Nanobody side chains at the surface of an Actinomycetes N-acetyltransferase

This site on an Actinomycetes N-acetyltransferase poses a mixed chemical problem. Its loops and helices offer prolines and other nonpolar side chains, interspersed with polar backbone groups. A nanobody has to cover the greasy parts without burying backbone that is left with no hydrogen-bond partner. All structures and binding effects here are computed rather than measured.

Target sequence: MTNEHAVFEAAEAFQAATEQLTGILPNGFHERGPADALLAVTGSMIPVLNGIMSVADEPDAEEIKLLCEKAEPHVQQLPWSIRLRGEAGAEITALAAQHGLSTQLRQPFMLLPLADGRAEGREADPRQEHSGPESVTVRPLGDDEYETFAAVLGTAFGAPPVIISSLYTPHVLSQPFIKAYVAEADGAPVAAGLAIVTERHVGLANIGTLPEHRRRGAGRAVVEAILRDARVAGAHTAYLHSSDEALAFFEEAGFRTEESWVAFTA

Starting nanobody: QVQLQESGGGLVQPGGSLRLSCAASGFSVSTADLSWVRQAPGEGREWVSSILTRRGGIYYADSVKGRFTIARDNVKNTLYLLMDSLKSDDTAVYYCARLYPDLRADSWGQGTQVTVSS

Predicted complex (target, then binder):
């Protein structure tokens, strides 16, 4: 069972990573509320990348109300969200509904300790990253390869690549706390992923594999490359938010669901 | 239970038109982000079009801009893809998908075959 402090620290790391990403965007806006909830507006058309994030065990409804009011002028033409750890109470649910955020979605929050006995001088045991006849190599992406990153992920997610490339620009991908990765089969990109590094944590995001290459090890290879580099860099914990569909994939990579977050969207 | 059911595919000559339908159950298309994706024989999947509900907009792949129109009918709870000026390169199985708020597909239909041939 993971220590409650470790889960809270990972949630804080995710909030800090979101703030840091927003802060380097030319038109980004972010602000902390009086109880340390984050308002962050990246300008993306991805709903969970604009809005309010509280990592408190008991979110402060008055703070959320204040931040919702501050958010409105910044999100007039953007999708947005309120994200909380655990379950929201009736007051915050009603507040979200007042702002048109009536859809609730569960977001499993998963952790993998990296400083467990394996990091204490034990060698990593890199595995064959390919589970079938397909062989892949994983490499970091250069910032000039941002369109490749967006194309792979757009296809993998079934979403417009331009939305991805409008956020993950060369400026963003060149940041030292952002590490983008691509897996290649026969020189062709088939999977991609993103690592966000803050102090002793690594956040995994945007893990996507082309549909025809799924279950052949390419996505797992991207995850393993991120984790390997994070261990070398001294990270103690990896974290991510998963979909229900991806839970088994991340569990096989060693992650465990520690809690769920709720996201309120339109 | 979330379900997506595509229909409306078929055989059509170049220059022809088709309307694909994706009947949704278990959720409302009025509040969902939705995509069309296609897969030609022997090829990888290609994103075609998305409609991102509420402030997200409508998007098309360059290969279909000006020829395809994505639309939805909230009363029938159905997503459409109106395809005009069809080309042989449009031959594929077409899938609709619902997206999570992080724009990752969480549900797919079984697909409908479109064949453009003289």
């Amino acid at each position: 069972m993971t220590n409650e402090h470790a889960v809270f620290e990972a949630a804080e790391a995710f909030q800090a990573a979101t703030e840091q990403l927003t802060g380097i965007l030319p038109n980004g806006f972010h602000e902390r509320g009086p109880a340390d909830a984050l308002l962050a507006v990246t300008g993306s058309m991805i709903p969970v990348l604009n809005g309010i994030m509280s990592v408190a065990d008991e979110p402060d409804a008055e703070e959320i109300k204040l931040l919702c009011e501050k958010a409105e002028p910044h999100v007039q033409q953007l999708p947005w969200s309120i994200r909380l750890r655990g379950e929201a109470g009736a007051e915050i649910t009603a507040l979200a509904a007042q702002h048109g955020l009536s859809t609730q979605l569960r977001q499993p929050f998963m952790l993998l300790p990296l400083a467990d006995g394996r990091a204490e001088g034990r060698e990593a045991d890199p595995r064959q990253e390919h589970s079938g006849p397909e062989s892949v190599t994983v490499r970091p992406l250069g910032d000039d390869e941002y369109e490749t990153f967006a194309a792979v992920l757009g296809t993998a997610f079934g979403a417009p690549p331009v939305i991805i490339s409008s956020l993950y620009t060369p400026h963003v991908l060149s940041q030292p706390f952002i590490k983008a990765y691509v897996a290649e089969a026969d020189g062709a990109p088939v999977a991609a992923g993103l690592a966000i590094v803050t102090e002793r944590h690594v956040g995994l995001a945007n893990i996507g594999t082309l549909p025809e290459h799924r279950r052949r090890g390419a996505g797992r290879a991207v995850v393993e490359a991120i984790l390997r580099d994070a261990r070398v860099a001294g990270a103690h914990t990896a974290y991510l938010h998963s979909s229900d569909e991806a839970l088994a994939f991340f569990e096989e990579a060693g992650f465990r669901t520690e809690e769920s977050w709720v996201a309120f969207t339109a | 239970q979330v379900q997506l059911q595509e229909s409306g595919g078929g055989l059509v000559q170049p220059g022809g038109s088709l309307r694909l339908s994706c009947a949704a159950s278990g959720f409302s298309v009025s509040t969902a982000d939705l995509s069309w994706v296609r897969q030609a024989p022997g090829e990888g999947r290609e994103w075609v079009s998305s409609i991102l509900t509420r402030r997200g907009g409508i998007y098309y792949a360059d290969s279909v801009k000006g020829r395809f129109t994505i639309a939805r009918d909230n009363v029938k709870n159905t997503l459409y893809l109106l395809m005009d000026s069809l080309k042989s390169d449009d031959t594929a199985v077409y899938y609709c998908a619902r997206l999570y708020p992080d724009l990752r597909a969480d549900s797919w239909g079984q697909g409908t075959q479109v064949t453009v041939s003289s």

At the start, binder S35 in CDR1 and A105 in CDR3 hydrogen-bond to the backbone of target G158 and F157, respectively, while binder W47, S50 and Y59 surround target P160. Each mutant is compared with the parent, meaning the best design so far, and all swaps are in the binder.

R55W with R104L is predicted to weaken binding. In CDR2, R55 hydrogen-bonds to the backbone of target Q76 and L78, whereas tryptophan rests on target P79. In CDR3, leucine keeps the contact R104 makes with target F157. The lost hydrogen bonds may matter, but contacts also shift elsewhere and neither swap is tested alone.

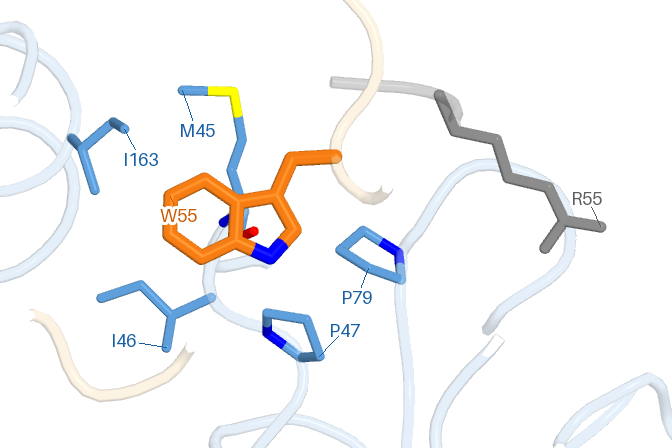
R55W near target M45, P47 and P79, with the old binder laid onto the new pose, the old side chain gray, the new one orange and target residues blue. Dashes in these pictures mark polar contacts in a single prediction; the text follows the consensus of the predictions, so the two can differ.

D33F leaves predicted affinity about the same. The CDR1 aspartate only grazes target P47, and phenylalanine finds no steady partner, so the added nonpolar surface apparently goes unused here. The parent keeps D33.

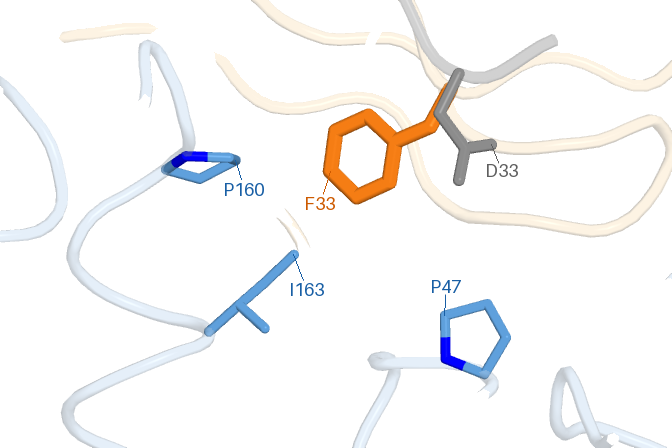
D33F with target P47, P160 and I163.

With S50W and R55E, predicted affinity decreases sharply. The parent's S50 sits against target P160 and its R55 donates hydrogen bonds to target backbone, but the mutant cannot be placed reliably. Tryptophan may be too large, and glutamate cannot replace arginine as a donor.

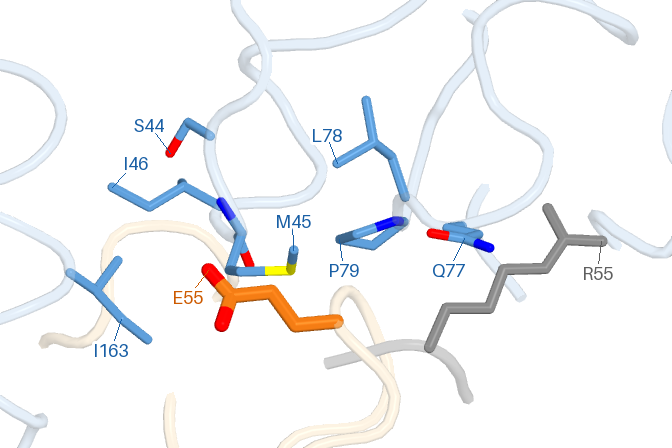
R55E near target Q77, L78 and P79, with the mutant laid onto the parent's pose.

S50M alone is predicted to weaken binding greatly. Again there is no trustworthy pose to inspect. Since both mutants with a larger residue at this CDR2 position fare badly, the likely reason is a lack of room beside target P160.

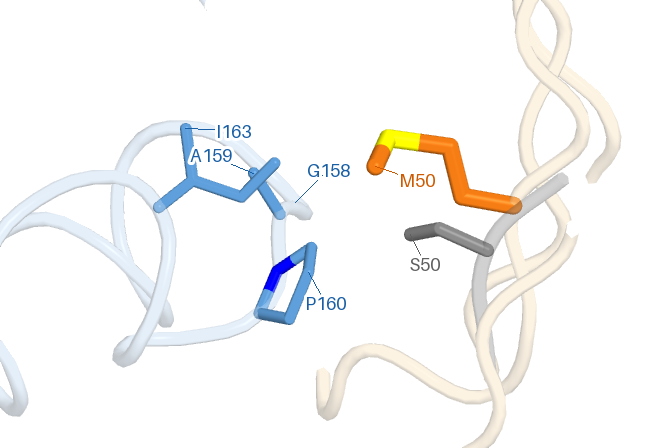
S50M with target G158, A159, P160 and I163.

Y100G, in CDR3, is predicted to strengthen binding, and this mutant becomes the parent. Tyrosine lies against target S243, while glycine has no steady contact, and some packing elsewhere disappears too. The contacts do not explain the gain; glycine may let the loop adopt a more comfortable shape.

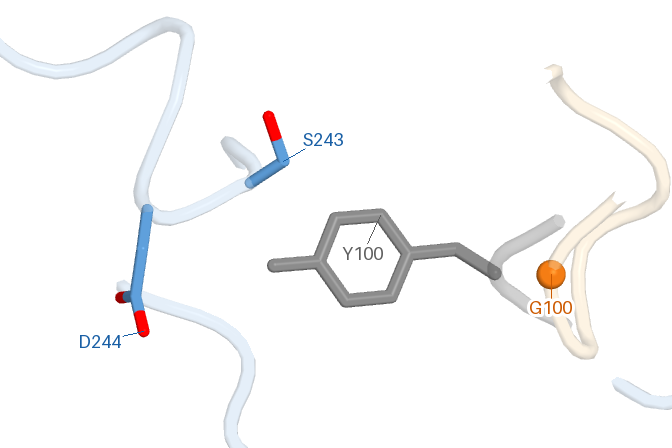
Y100G beside target S243 and D244.

Combining R55I and A105M brings a large decrease in predicted affinity. In the new parent, R55 lies against target M45, and isoleucine does likewise. Methionine at 105 covers target G158, A159 and P160, but its backbone hydrogen bond goes to G158 instead of F157. That shift may seat CDR3 less well, although its cost cannot be separated from that of R55I.

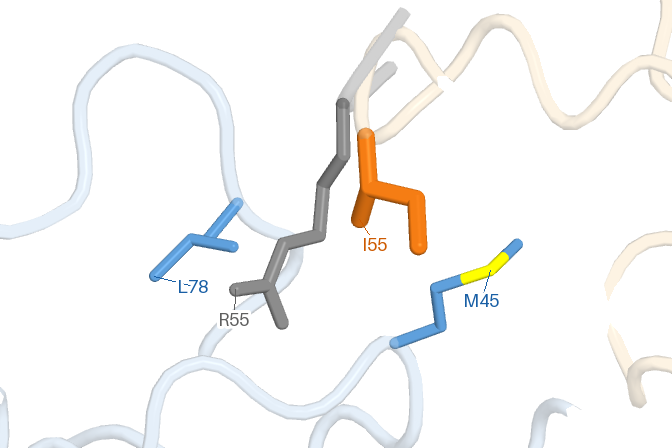
R55I near target M45 and L78, with the old binder laid onto the new pose.

For S35L, predicted affinity decreases steeply. Leucine lacks the hydroxyl with which serine bonds to the backbone of target G158, and it needs more space. Either could matter, but the mutant's pose is too uncertain to tell.

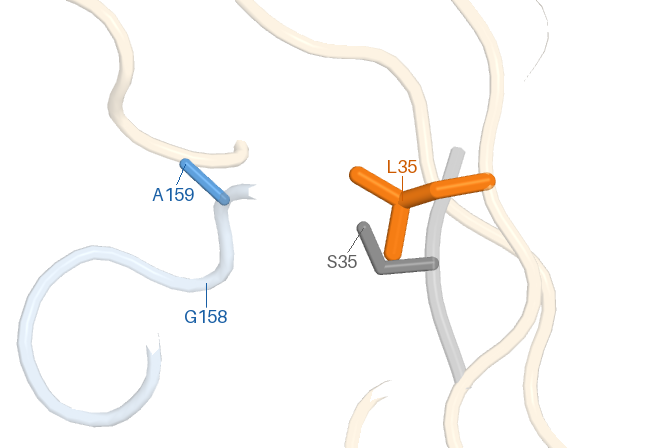
S35L beside target G158 and A159.

G57V makes no appreciable difference to predicted binding. The CDR2 glycine has no steady target contact, and valine merely brushes target M45, probably too lightly to count. The parent stays as it is.

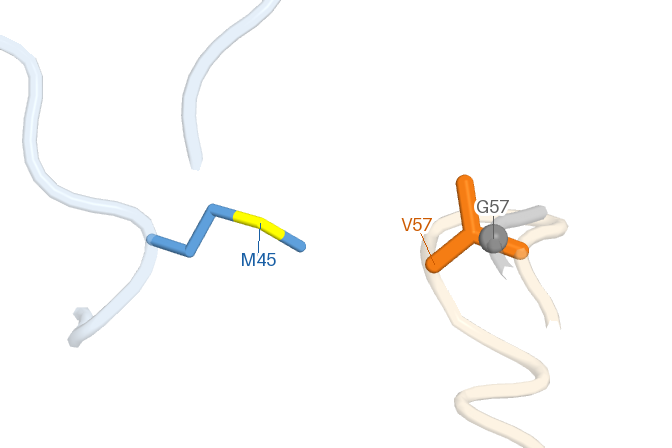
G57V beside target M45.

The pair L52N and L103F is predicted to weaken binding. Asparagine at 52 keeps faint contact with target M45 and I163 but loses it with P160. Phenylalanine at 103 retains leucine's packing against target M45 and I163 and adds I46, P47 and A159. Broader contact is thus no guarantee: the ring may fit awkwardly, or the polar amide may be costly in these greasy surroundings.

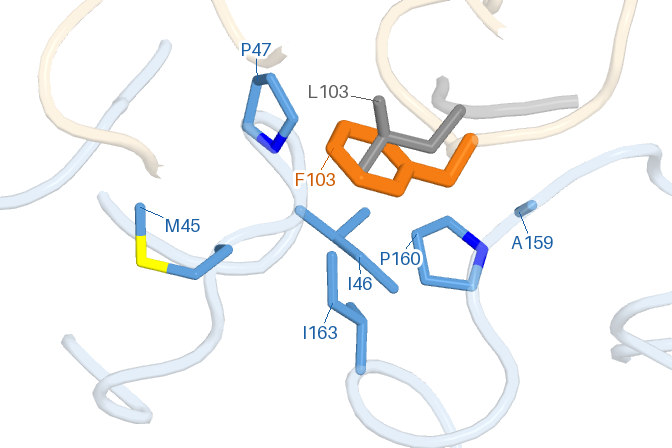
L103F among target M45, I46, P47, A159 and I163.

When L103V accompanies A105L, predicted affinity decreases greatly. Valine keeps target I163 and trades M45 for I46. Leucine at 105 touches target G158 but loses alanine's backbone bond to F157. Both mutants that enlarge 105 lose this bond, which suggests that a small side chain lets the backbones meet, though each carries another swap.

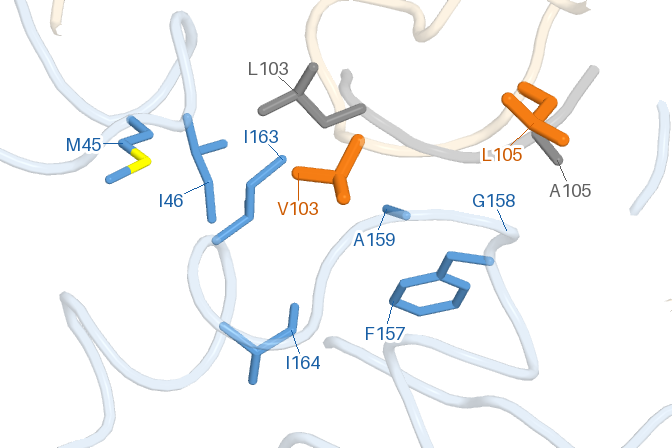
L103V and A105L with target M45, I46, F157, G158 and I163.

R55I plus L99Y is predicted to weaken binding by a wide margin. Isoleucine extends the contact at 55 from target M45 to L78 and P79. In CDR3, tyrosine keeps leucine's contacts with target G158 and A159 and adds a hydrogen bond to the G158 backbone. These apparent gains leave the result unexplained.

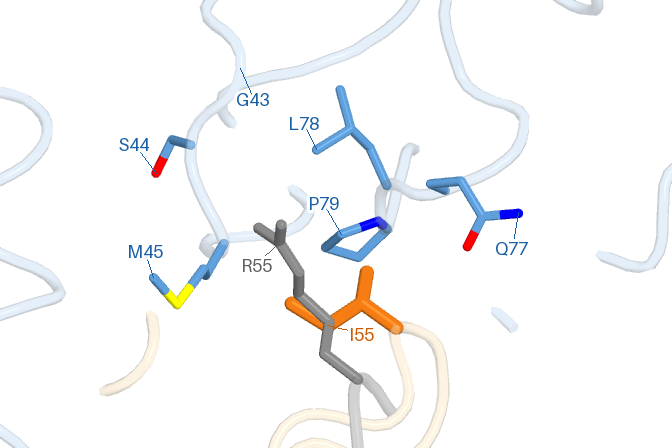
R55I near target M45, Q77, L78 and P79.

On its own, L99S sharply decreases predicted affinity. Leucine covers target G158 and A159, while serine makes no lasting contact. Such small target residues leave their backbone accessible, and a medium-sized nonpolar side chain seems well suited to lie across it.

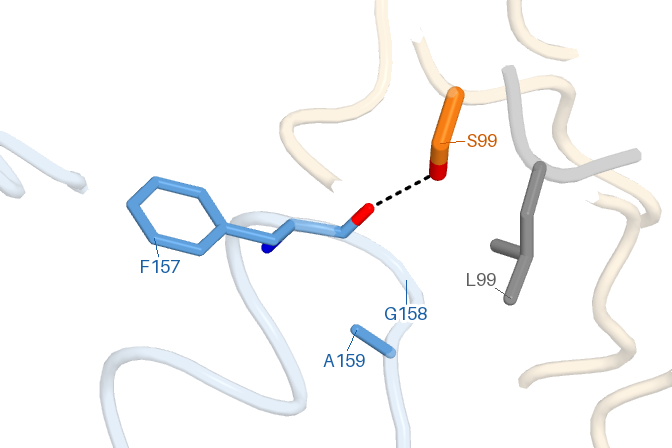
L99S with target F157, G158 and A159.

Predicted affinity decreases with P101N and R104M. Proline lightly touches target P47 and T265, and asparagine adds only glancing contacts with T103 and L105. Methionine, like arginine, rests on target F157. With so little contact change, the cause may be lost loop rigidity or lost charge.

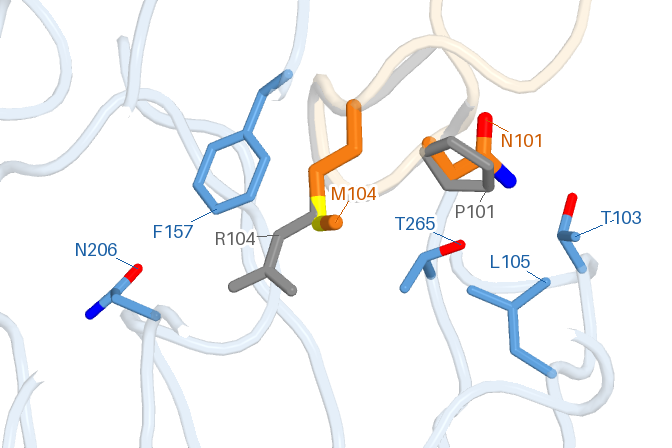
P101N and R104M with target T103, L105, F157 and T265.

D33F together with G57V is predicted to strengthen binding, and both join Y100G in the parent. Neither old residue has a steady contact, but F33 now sits against target P47 and P79, and V57 against M45. Binder R104 also gains a hydrogen bond to the backbone of target I207. An aromatic ring suits proline surfaces, as valine suits methionine. Each swap is neutral alone, so they may cooperate, but the lone D33F mutant still has Y100, so phenylalanine might instead depend on G100.

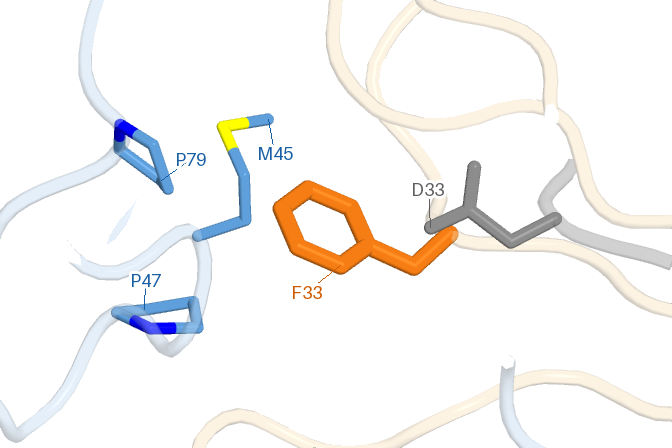
D33F with target M45, P47 and P79.

V57L with D102I is predicted to weaken binding severely. Leucine keeps the contact with target M45. Isoleucine, like aspartate, skims target I46 and V48, and it just reaches Q107. Next door, binder P101 loses its backbone hydrogen bond with target V48. D102 may help hold CDR3 in shape, though V57L could share the blame.

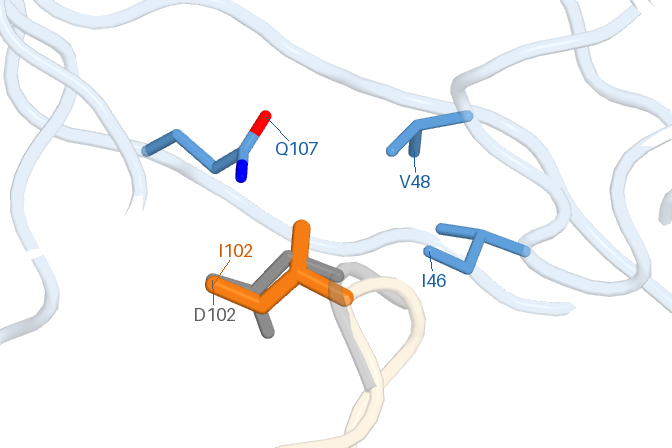
D102I near target I46, V48 and Q107.

Swapping in S35V and R55Y gives a large decrease in predicted affinity. R55 hardly reaches target Q77 in this parent, whereas tyrosine lies along Q77, L78 and P79 and bonds to the L78 backbone. Valine, however, loses serine's hydrogen bond to target G158. Given the S35L result, that loss is the likelier cause.

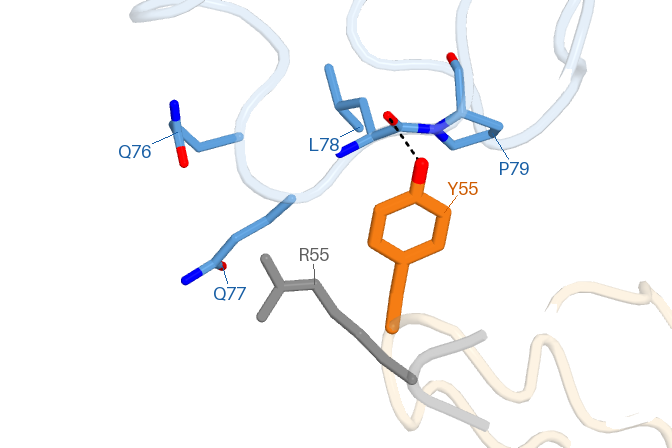
R55Y with target Q76, Q77, L78 and P79.

The best design of the series carries D33F, G57V and Y100G. It has a confidently modelled interface and is predicted to bind far better than the start.

Its sequence: QVQLQESGGGLVQPGGSLRLSCAASGFSVSTAFLSWVRQAPGEGREWVSSILTRRGVIYYADSVKGRFTIARDNVKNTLYLLMDSLKSDDTAVYYCARLGPDLRADSWGQGTQVTVSS

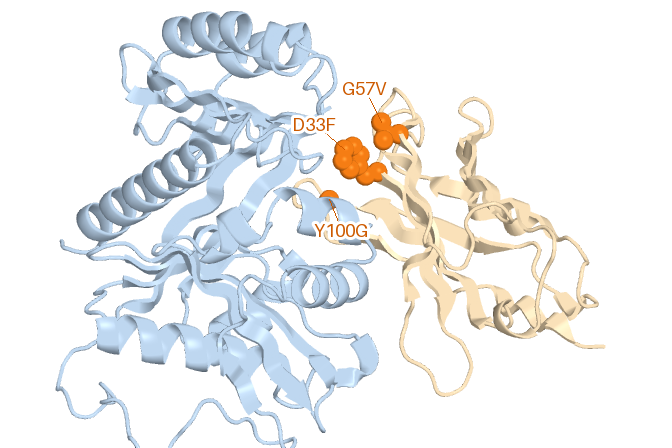
The whole final complex, with the target pale blue, the binder pale orange and the side chains that differ from the start as orange spheres.

The predictions favor a close fit to the target stretch from F157 to I163. On the binder, that means serine at 35 to bond with target G158, a small residue at 50 beside target P160, leucine at 99 over target A159, and probably alanine at 105 to preserve the backbone bond with target F157. Binder W47, Y59, L103 and R104 complete this packing, though none is tested alone.

Around that core, they favor glycine at binder position 100, combined with an aromatic ring at 33 for target P47 and P79 and valine at 57 for target M45. Keeping binder L52, R55, P101 and D102 is the safer choice, although the evidence comes only from paired swaps. The things to avoid are bulk at 35, 50 and probably 105, a short polar residue at 99, and extra packing bought at the cost of hydrogen bonds to the target's backbone.